# Reading an antibody interface with a CsbD family protein

The starting design is an antibody Fv whose loops sit against a largely acidic face of the target, a CsbD family protein from Pelomicrobium.

Target: MAIDILNSNWKEFRPHAKQWWGELTEDDLDEVEGRRERLIELLQQRYGRTREEAEVDVERFLVRASRFLRPNH

Starting design: VH: EVQLVESGGGLVQPGGSLRLSCAASGFTYSSYNFHWVRQAPGKGLEWVAAIRTKSGTTYYADSVKGRFTISADTSKNTAYLQMNSLRAEDTAVYYCSRKRRFYSGLVWGQGTLVTVSS VL: DIQMTQSPSSLSASVGDRVTITCRASQDIYSNLAWYQQKPGKAPKLLIYSANNLESGVPSRFSGSRSGTDFTLTISSLQPEDFATYYCQQLLEYPWTFGQGTKVEIK

Co-folded model of the target and the binder:
Amino acid sequence: MAIDILNSNWKEFRPHAKQWWGELTEDDLDEVEGRRERLIELLQQRYGRTREEAEVDVERFLVRASRFLRPNH
Amino acid sequence: EVQLVESGGGLVQPGGSLRLSCAASGFTYSSYNFHWVRQAPGKGLEWVAAIRTKSGTTYYADSVKGRFTISADTSKNTAYLQMNSLRAEDTAVYYCSRKRRFYSGLVWGQGTLVTVSS
Amino acid sequence: DIQMTQSPSSLSASVGDRVTITCRASQDIYSNLAWYQQKPGKAPKLLIYSANNLESGVPSRFSGSRSGTDFTLTISSLQPEDFATYYCQQLLEYPWTFGQGTKVEIK
């Protein structure tokens, strides 16, 4: 079963998402709730992305944001 | 569709306390977050506080930090503002507000008047 | 904190006039701006959301626009019911901040 890294780490990723996408608001990020589909919808709405473009943006974000997660102990 | 009804305003002495309530209905597109915004008589609008109802995370304007506490009861779709150590400058109409998901703009309740006076 | 500078603070105009009200943000807020109308004794009413989108039920004579950090509310043909105070608000980050308001008086 694949682990949903966005959902599982949303509290850690949230401030990085706001820094990465300057247009996103605190309330937008609250409504995302670590849900990939919601983040895609948000990028389409705020940035005018196609779904494919938003999916690419999310994947690029996840790659970079994972570097801020703490290593396993 | 979205309706917000504030209550709990009244007259209180400086140093006193008061608890405001905001009952919300009609949620399909609303943000989960609640906000309080106030307006002193004859003055402009000042945002006061927000709560994320999913996590319980809270935010406050500097002018009220340490004195006011925002909370929510998600089972009742109701937010509260506990106001302690009230001052004359807290006299205002207090509005509850929310916004639609991913849109930048607020829907407002009718407001409740708080008067802090000796 | 993001400061919103609204102008003018008041204006008088005749029915049928084109009216413009401006807000400037102290830093980039993108499209995270709303315009509200408030009549005496009433709650603010949303006119424009996300800088340039007309709220449902609001007359089409109202419009919003953005150029960088400058935002404009336009009433294309002022009507008697447009007598009110207008506010802009940024919603990019907390604390949310409002312009000081523009009181529109009908001659």

The heavy chain meets the target's helices around Asp27 to Glu31 and Glu41 to Arg46, while the light chain covers the loop from Gly22 to Thr25. Binder residues carry H: or L: and are numbered sequentially along each chain; unprefixed residues are the target's.

All structures and binding outcomes here come from computation, not experiment. Each mutant is compared with the baseline, the best design so far.

## H:R101K and L:N32I

H:Arg101 in CDR-H3 touches Glu31 and forms a salt bridge with Glu41, near Arg38. L:Asn32 in CDR-L1 rests on Thr25 and hydrogen-bonds to Arg46 and the Glu23 backbone. How do lysine and isoleucine fare?

Result: Predicted binding is reduced, and the mutant cannot be placed reliably. Isoleucine lacks asparagine's hydrogen-bonding groups, but either mutation could be responsible.

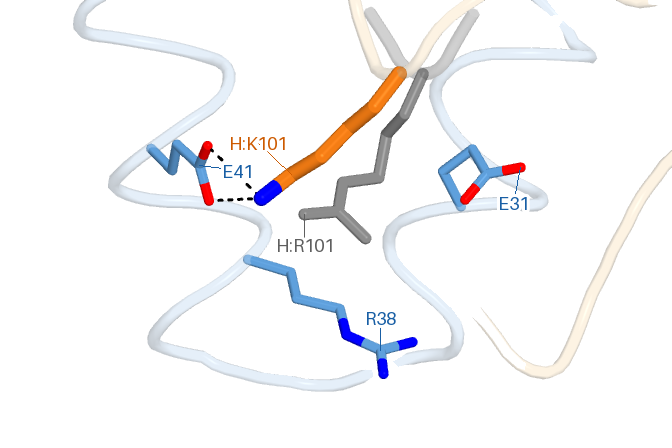
H:R101K beside Glu31, Arg38 and Glu41, with the old side chain gray, the new one orange and target residues blue. These views use one predicted model apiece and draw its polar contacts as dashes; only those that persist from model to model count as bonds in the text.

## L:Y30L and L:L91E

L:Tyr30 lies against Gly22 and Glu23, while L:Leu91 in CDR-L3 grazes Thr25. What follows from changing both?

Result: Predicted binding is greatly reduced, leaving the pose uncertain. Losing a flat ring may matter, as may bringing another acid to an acidic surface.

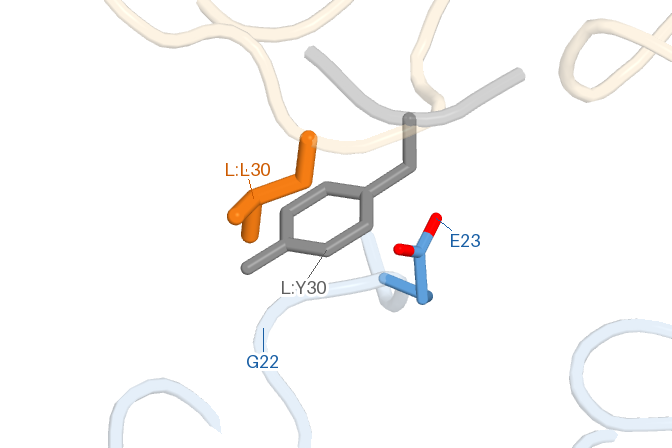
L:Y30L beside Gly22 and Glu23.

## L:Y30F

What happens if L:Tyr30, over Gly22 and Glu23, loses only its hydroxyl?

Result: Predicted binding is essentially unchanged, and the baseline stays. Phenylalanine covers the same residues, suggesting that the hydroxyl adds little.

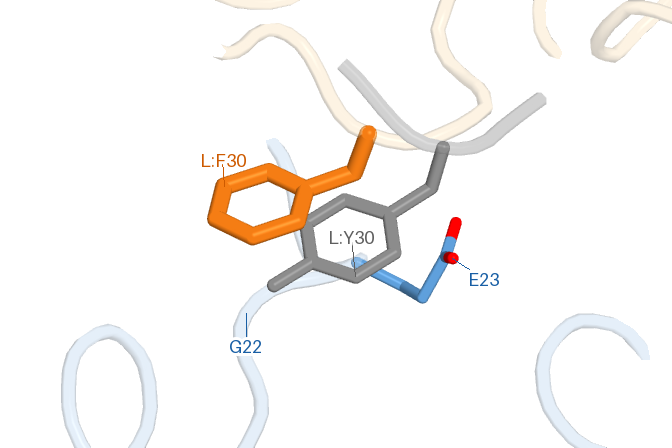
L:Y30F beside Gly22 and Glu23.

## H:Y32E, H:R101I, L:N32L and L:L92F

H:Tyr32 brushes Glu31, and L:Leu92 skims Lys18 and the stretch from Gly22 to Glu26. H:Arg101 pairs with Glu41, and L:Asn32 bonds to Glu23 and Arg46. How does replacing all four turn out?

Result: The mutant has reduced predicted binding and no dependable pose. Removing polar partners and adding an acid near Glu31 are plausible, inseparable causes.

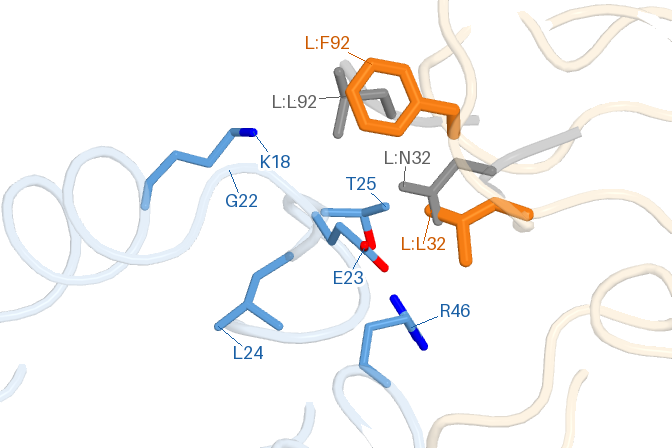
L:L92F and L:N32L near Lys18, Gly22 to Thr25, and Arg46.

## H:R52Q, H:K54R, L:N32E and L:S50Q

In CDR-H2, H:Arg52 forms salt bridges with Glu26 and Asp30, and H:Lys54 with Glu33. L:Asn32 bonds to Glu23 and Arg46, while L:Ser50 has no lasting contact. What does this combination do?

Result: Predicted binding is sharply reduced, with no clear placement. The binder loses a positive charge and gains a negative one, which probably suits this face poorly.

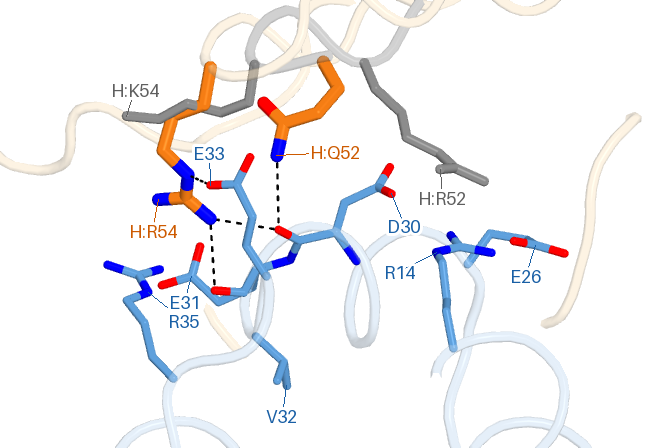
H:R52Q and H:K54R near Arg14, Glu26, Asp30 and Glu33.

## H:R52E

H:Arg52 pairs with Glu26 and Asp30 but also lies near the like-charged Arg14. What does reversing its charge do?

Result: Predicted binding is greatly reduced, and the pose is unresolved. Repulsion from the acids likely outweighs any attraction to Arg14.

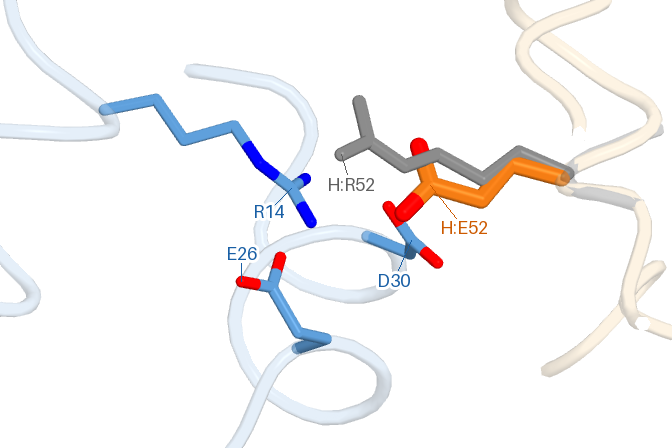
H:R52E, laid onto the earlier design's pose, near Arg14, Glu26 and Asp30.

## H:N33S and H:K54F

H:Asn33 in CDR-H1 hydrogen-bonds to Asp27 and Asp30, and H:Lys54 pairs with Glu33. How do serine and phenylalanine compare?

Result: Predicted binding is improved, and both mutations enter the baseline. H:Ser33 only grazes Asp27 and H:Phe54 finds no consistent partner, while H:Arg52 gains a salt bridge with Asp27. That bridge may help, but the contacts do not clearly explain the gain.

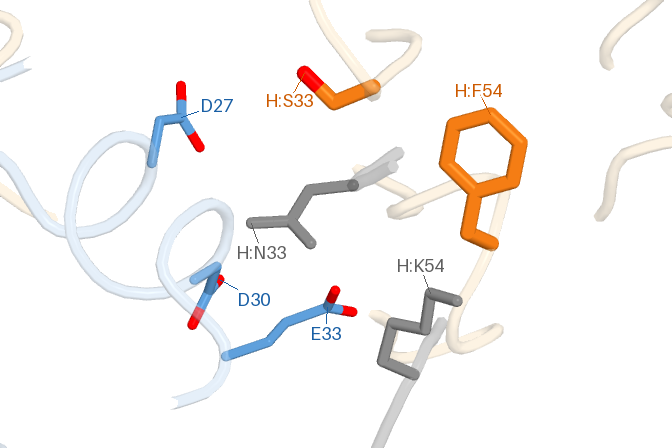
H:N33S and H:K54F near Asp27, Asp30 and Glu33.

## H:F102Y

H:Phe102 in CDR-H3 nestles against Glu41, Leu42 and Gln45, with a backbone hydrogen bond to Arg46. What does an added hydroxyl do?

Result: Predicted binding is reduced. Tyrosine still touches Leu42 and Gln45 and hydrogen-bonds to Glu41, but the Arg46 bond disappears. The hydroxyl may displace a ring that already fits well.

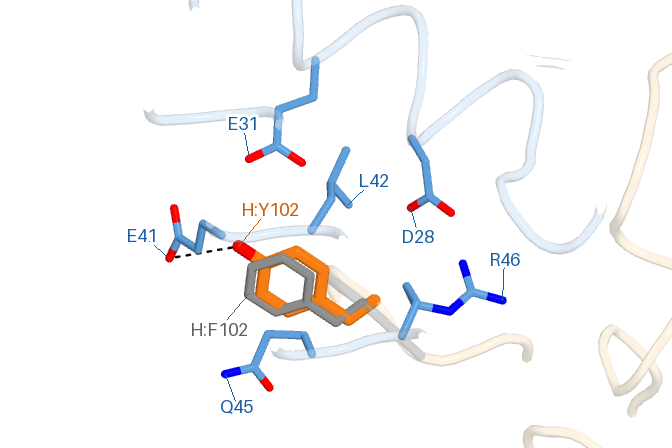
H:F102Y near Glu41, Leu42, Gln45 and Arg46.

## H:R52K, H:K99Y, H:F102L and L:S31R

H:Arg52 now pairs with Asp27, which H:Lys99 also touches. H:Phe102 lies against Glu41, Leu42 and Gln45, and L:Ser31 hydrogen-bonds to Glu23. What comes of exchanging these?

Result: This mutant shows greatly reduced predicted binding and no trustworthy pose. Losing the charge near Asp27 or the ring against Leu42 could contribute, though no mutation is isolated.

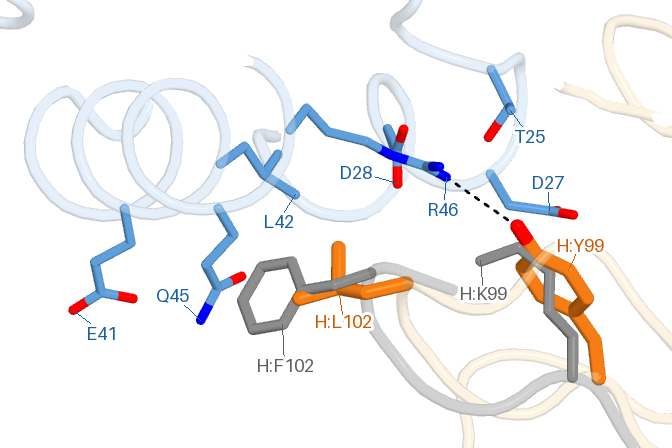
H:F102L and H:K99Y near Asp27, Asp28, Leu42 and Gln45.

## L:Y30R, L:N32I, L:L91R and L:Y94F

L:Tyr30 covers Gly22 and Glu23, L:Asn32 bonds to Glu23 and Arg46, L:Leu91 grazes Thr25, and L:Tyr94 leans on Glu26. How does this remodelled light chain fare?

Result: Predicted binding is sharply reduced, and the pose shifts. L:Arg91 gains a salt bridge with Asp27, but L:Arg30 keeps only Glu23, L:Ile32 keeps only Thr25, and L:Phe94 disengages. Extra positive charge apparently cannot replace the lost fit.

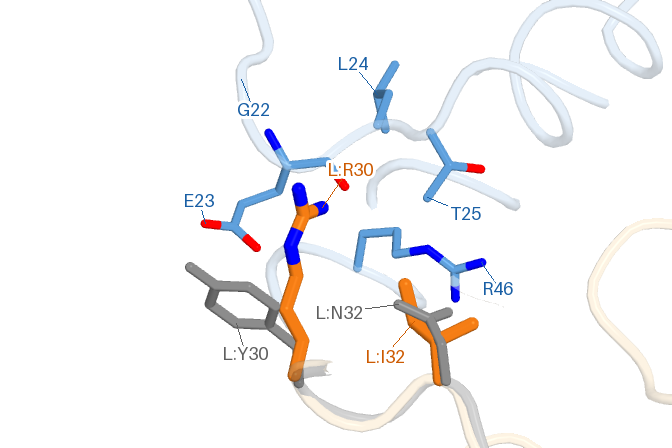
L:Y30R and L:N32I near Gly22 to Thr25 and Arg46, with the old binder laid onto the new pose.

## H:S104T and L:L92V

H:Ser104 brushes Thr25 and Arg46. L:Leu92 now rests on Thr25 and shares a backbone hydrogen bond with Glu26. What do two beta-branched replacements do?

Result: Predicted binding is reduced. H:Thr104 merely skims Arg46, and L:Val92 skims Thr25 without the backbone bond. Neighbouring L:Glu93 also loses a salt bridge with Lys18. Valine may be too short, although threonine could share the responsibility.

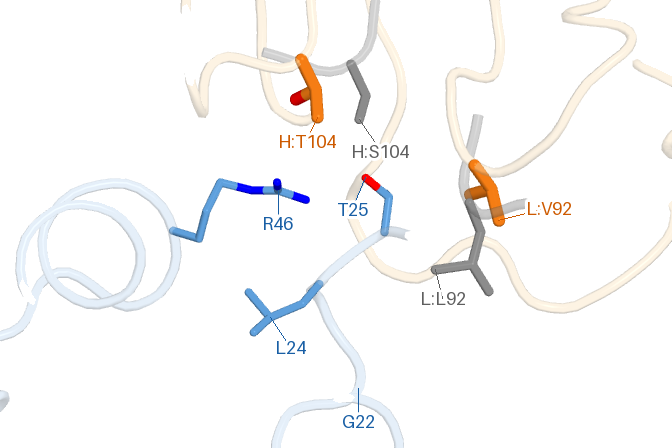
L:L92V and H:S104T near Gly22, Leu24, Thr25 and Arg46.

## L:L92K

L:Leu92 contacts Thr25 and the Glu26 backbone. How does lysine behave here?

Result: Predicted binding is improved, making this the baseline. L:Lys92 hydrogen-bonds to the backbone of Gly22 and Leu24, and H:Phe102 gains contact with Asp28 and Glu31. Lysine's long, amine-tipped side chain probably suits the loop's carbonyl oxygens.

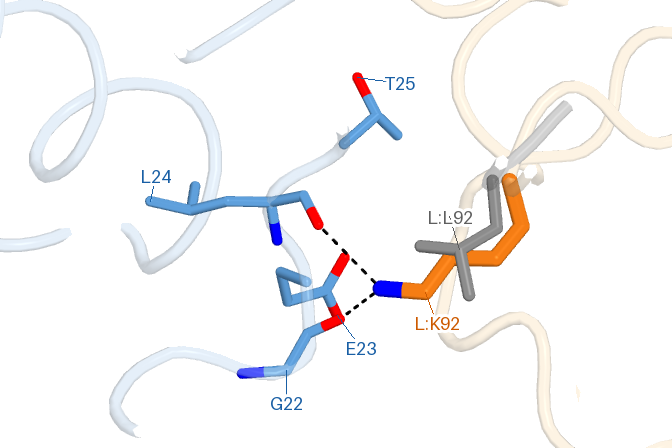
L:L92K beside Gly22 to Thr25.

## H:Y29F, H:F54K, H:K99R and H:Y103R

H:Tyr29 has no regular target contact. In the current baseline, H:Phe54 touches Glu33, H:Lys99 touches Asp27, and H:Tyr103 touches Gln45. What is the combined effect?

Result: The mutant has improved predicted binding, and all four mutations carry forward. The restored H:Lys54 pairs with Glu33, H:Arg99 forms salt bridges with Asp28 and Glu31, and H:Arg103 hydrogen-bonds to Gln45. H:Phe29 remains unengaged. Better charge matching is a likely reason, but no single mutation can be credited.

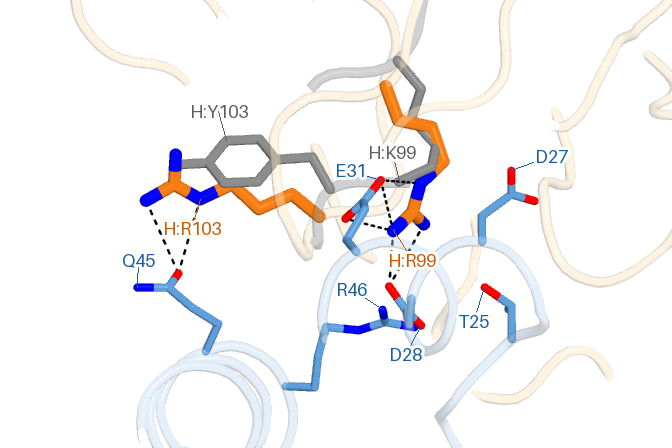
H:K99R and H:Y103R near Asp27, Asp28, Glu31 and Gln45.

## L:K92N

L:Lys92 bonds to the backbone of Gly22 and Leu24. What happens with asparagine, another hydrogen-bond donor?

Result: Predicted binding is reduced. L:Asn92 loses those bonds and only brushes Lys18, Gly22 and Thr25, suggesting that reach, charge or both matter here.

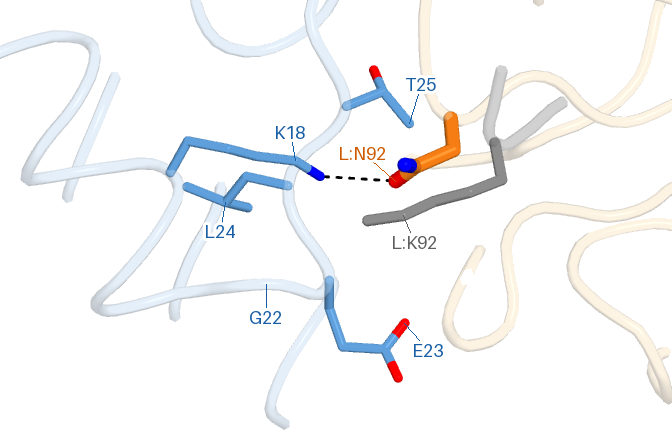
L:K92N near Lys18 and Gly22 to Thr25.

## H:S33N

H:Ser33 now hydrogen-bonds to Asp27. What does restoring the original asparagine do?

Result: Predicted binding is about the same, so serine stays. H:Asn33 bonds to Asp27 and Asp30, while L:Lys92 loses its Leu24 bond. These changes may offset each other.

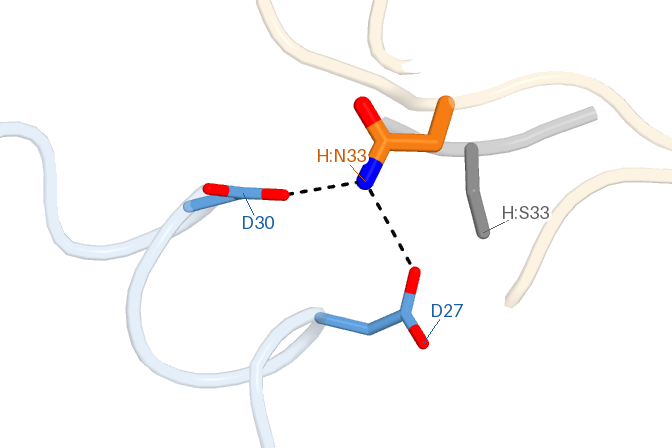
H:S33N beside Asp27 and Asp30.

## The final design and what the target wants

The best design carries H:Y29F, H:N33S, H:K99R, H:Y103R and L:L92K. Its predicted binding is greatly improved over the start, and its interface is modelled with confidence.

Final design: VH: EVQLVESGGGLVQPGGSLRLSCAASGFTFSSYSFHWVRQAPGKGLEWVAAIRTKSGTTYYADSVKGRFTISADTSKNTAYLQMNSLRAEDTAVYYCSRRRRFRSGLVWGQGTLVTVSS VL: DIQMTQSPSSLSASVGDRVTITCRASQDIYSNLAWYQQKPGKAPKLLIYSANNLESGVPSRFSGSRSGTDFTLTISSLQPEDFATYYCQQLKEYPWTFGQGTKVEIK

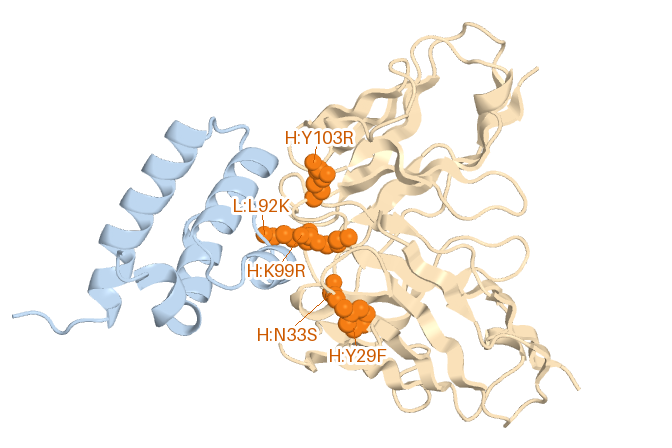
The final complex, with the target pale blue, the binder pale orange and side chains that differ from the start as orange spheres.

The predictions favor long, positive side chains facing the target's acids: H:Arg52 at Glu26 and Asp30, H:Arg99 at Asp28 and Glu31, and H:Lys54 at Glu33. Only H:Arg52 is tested alone, and position 54 also tolerates phenylalanine. H:Phe102, finally seated among Glu31, Val32, Arg38, Glu41 and Leu42, is preferred to tyrosine. Serine or asparagine serves at H:33, beside Asp27.

Along the target's loop, the predictions favor L:Lys92 reaching the backbone and tyrosine or phenylalanine at L:30. L:Asn32, bonded to Glu23 and Arg46, seems worth keeping, as does H:Arg101, though both are replaced only alongside other mutations.

They disfavor adding acids at this interface, shortening the side chain at L:92, and trading well-placed rings and hydrogen bonds for positive charge alone.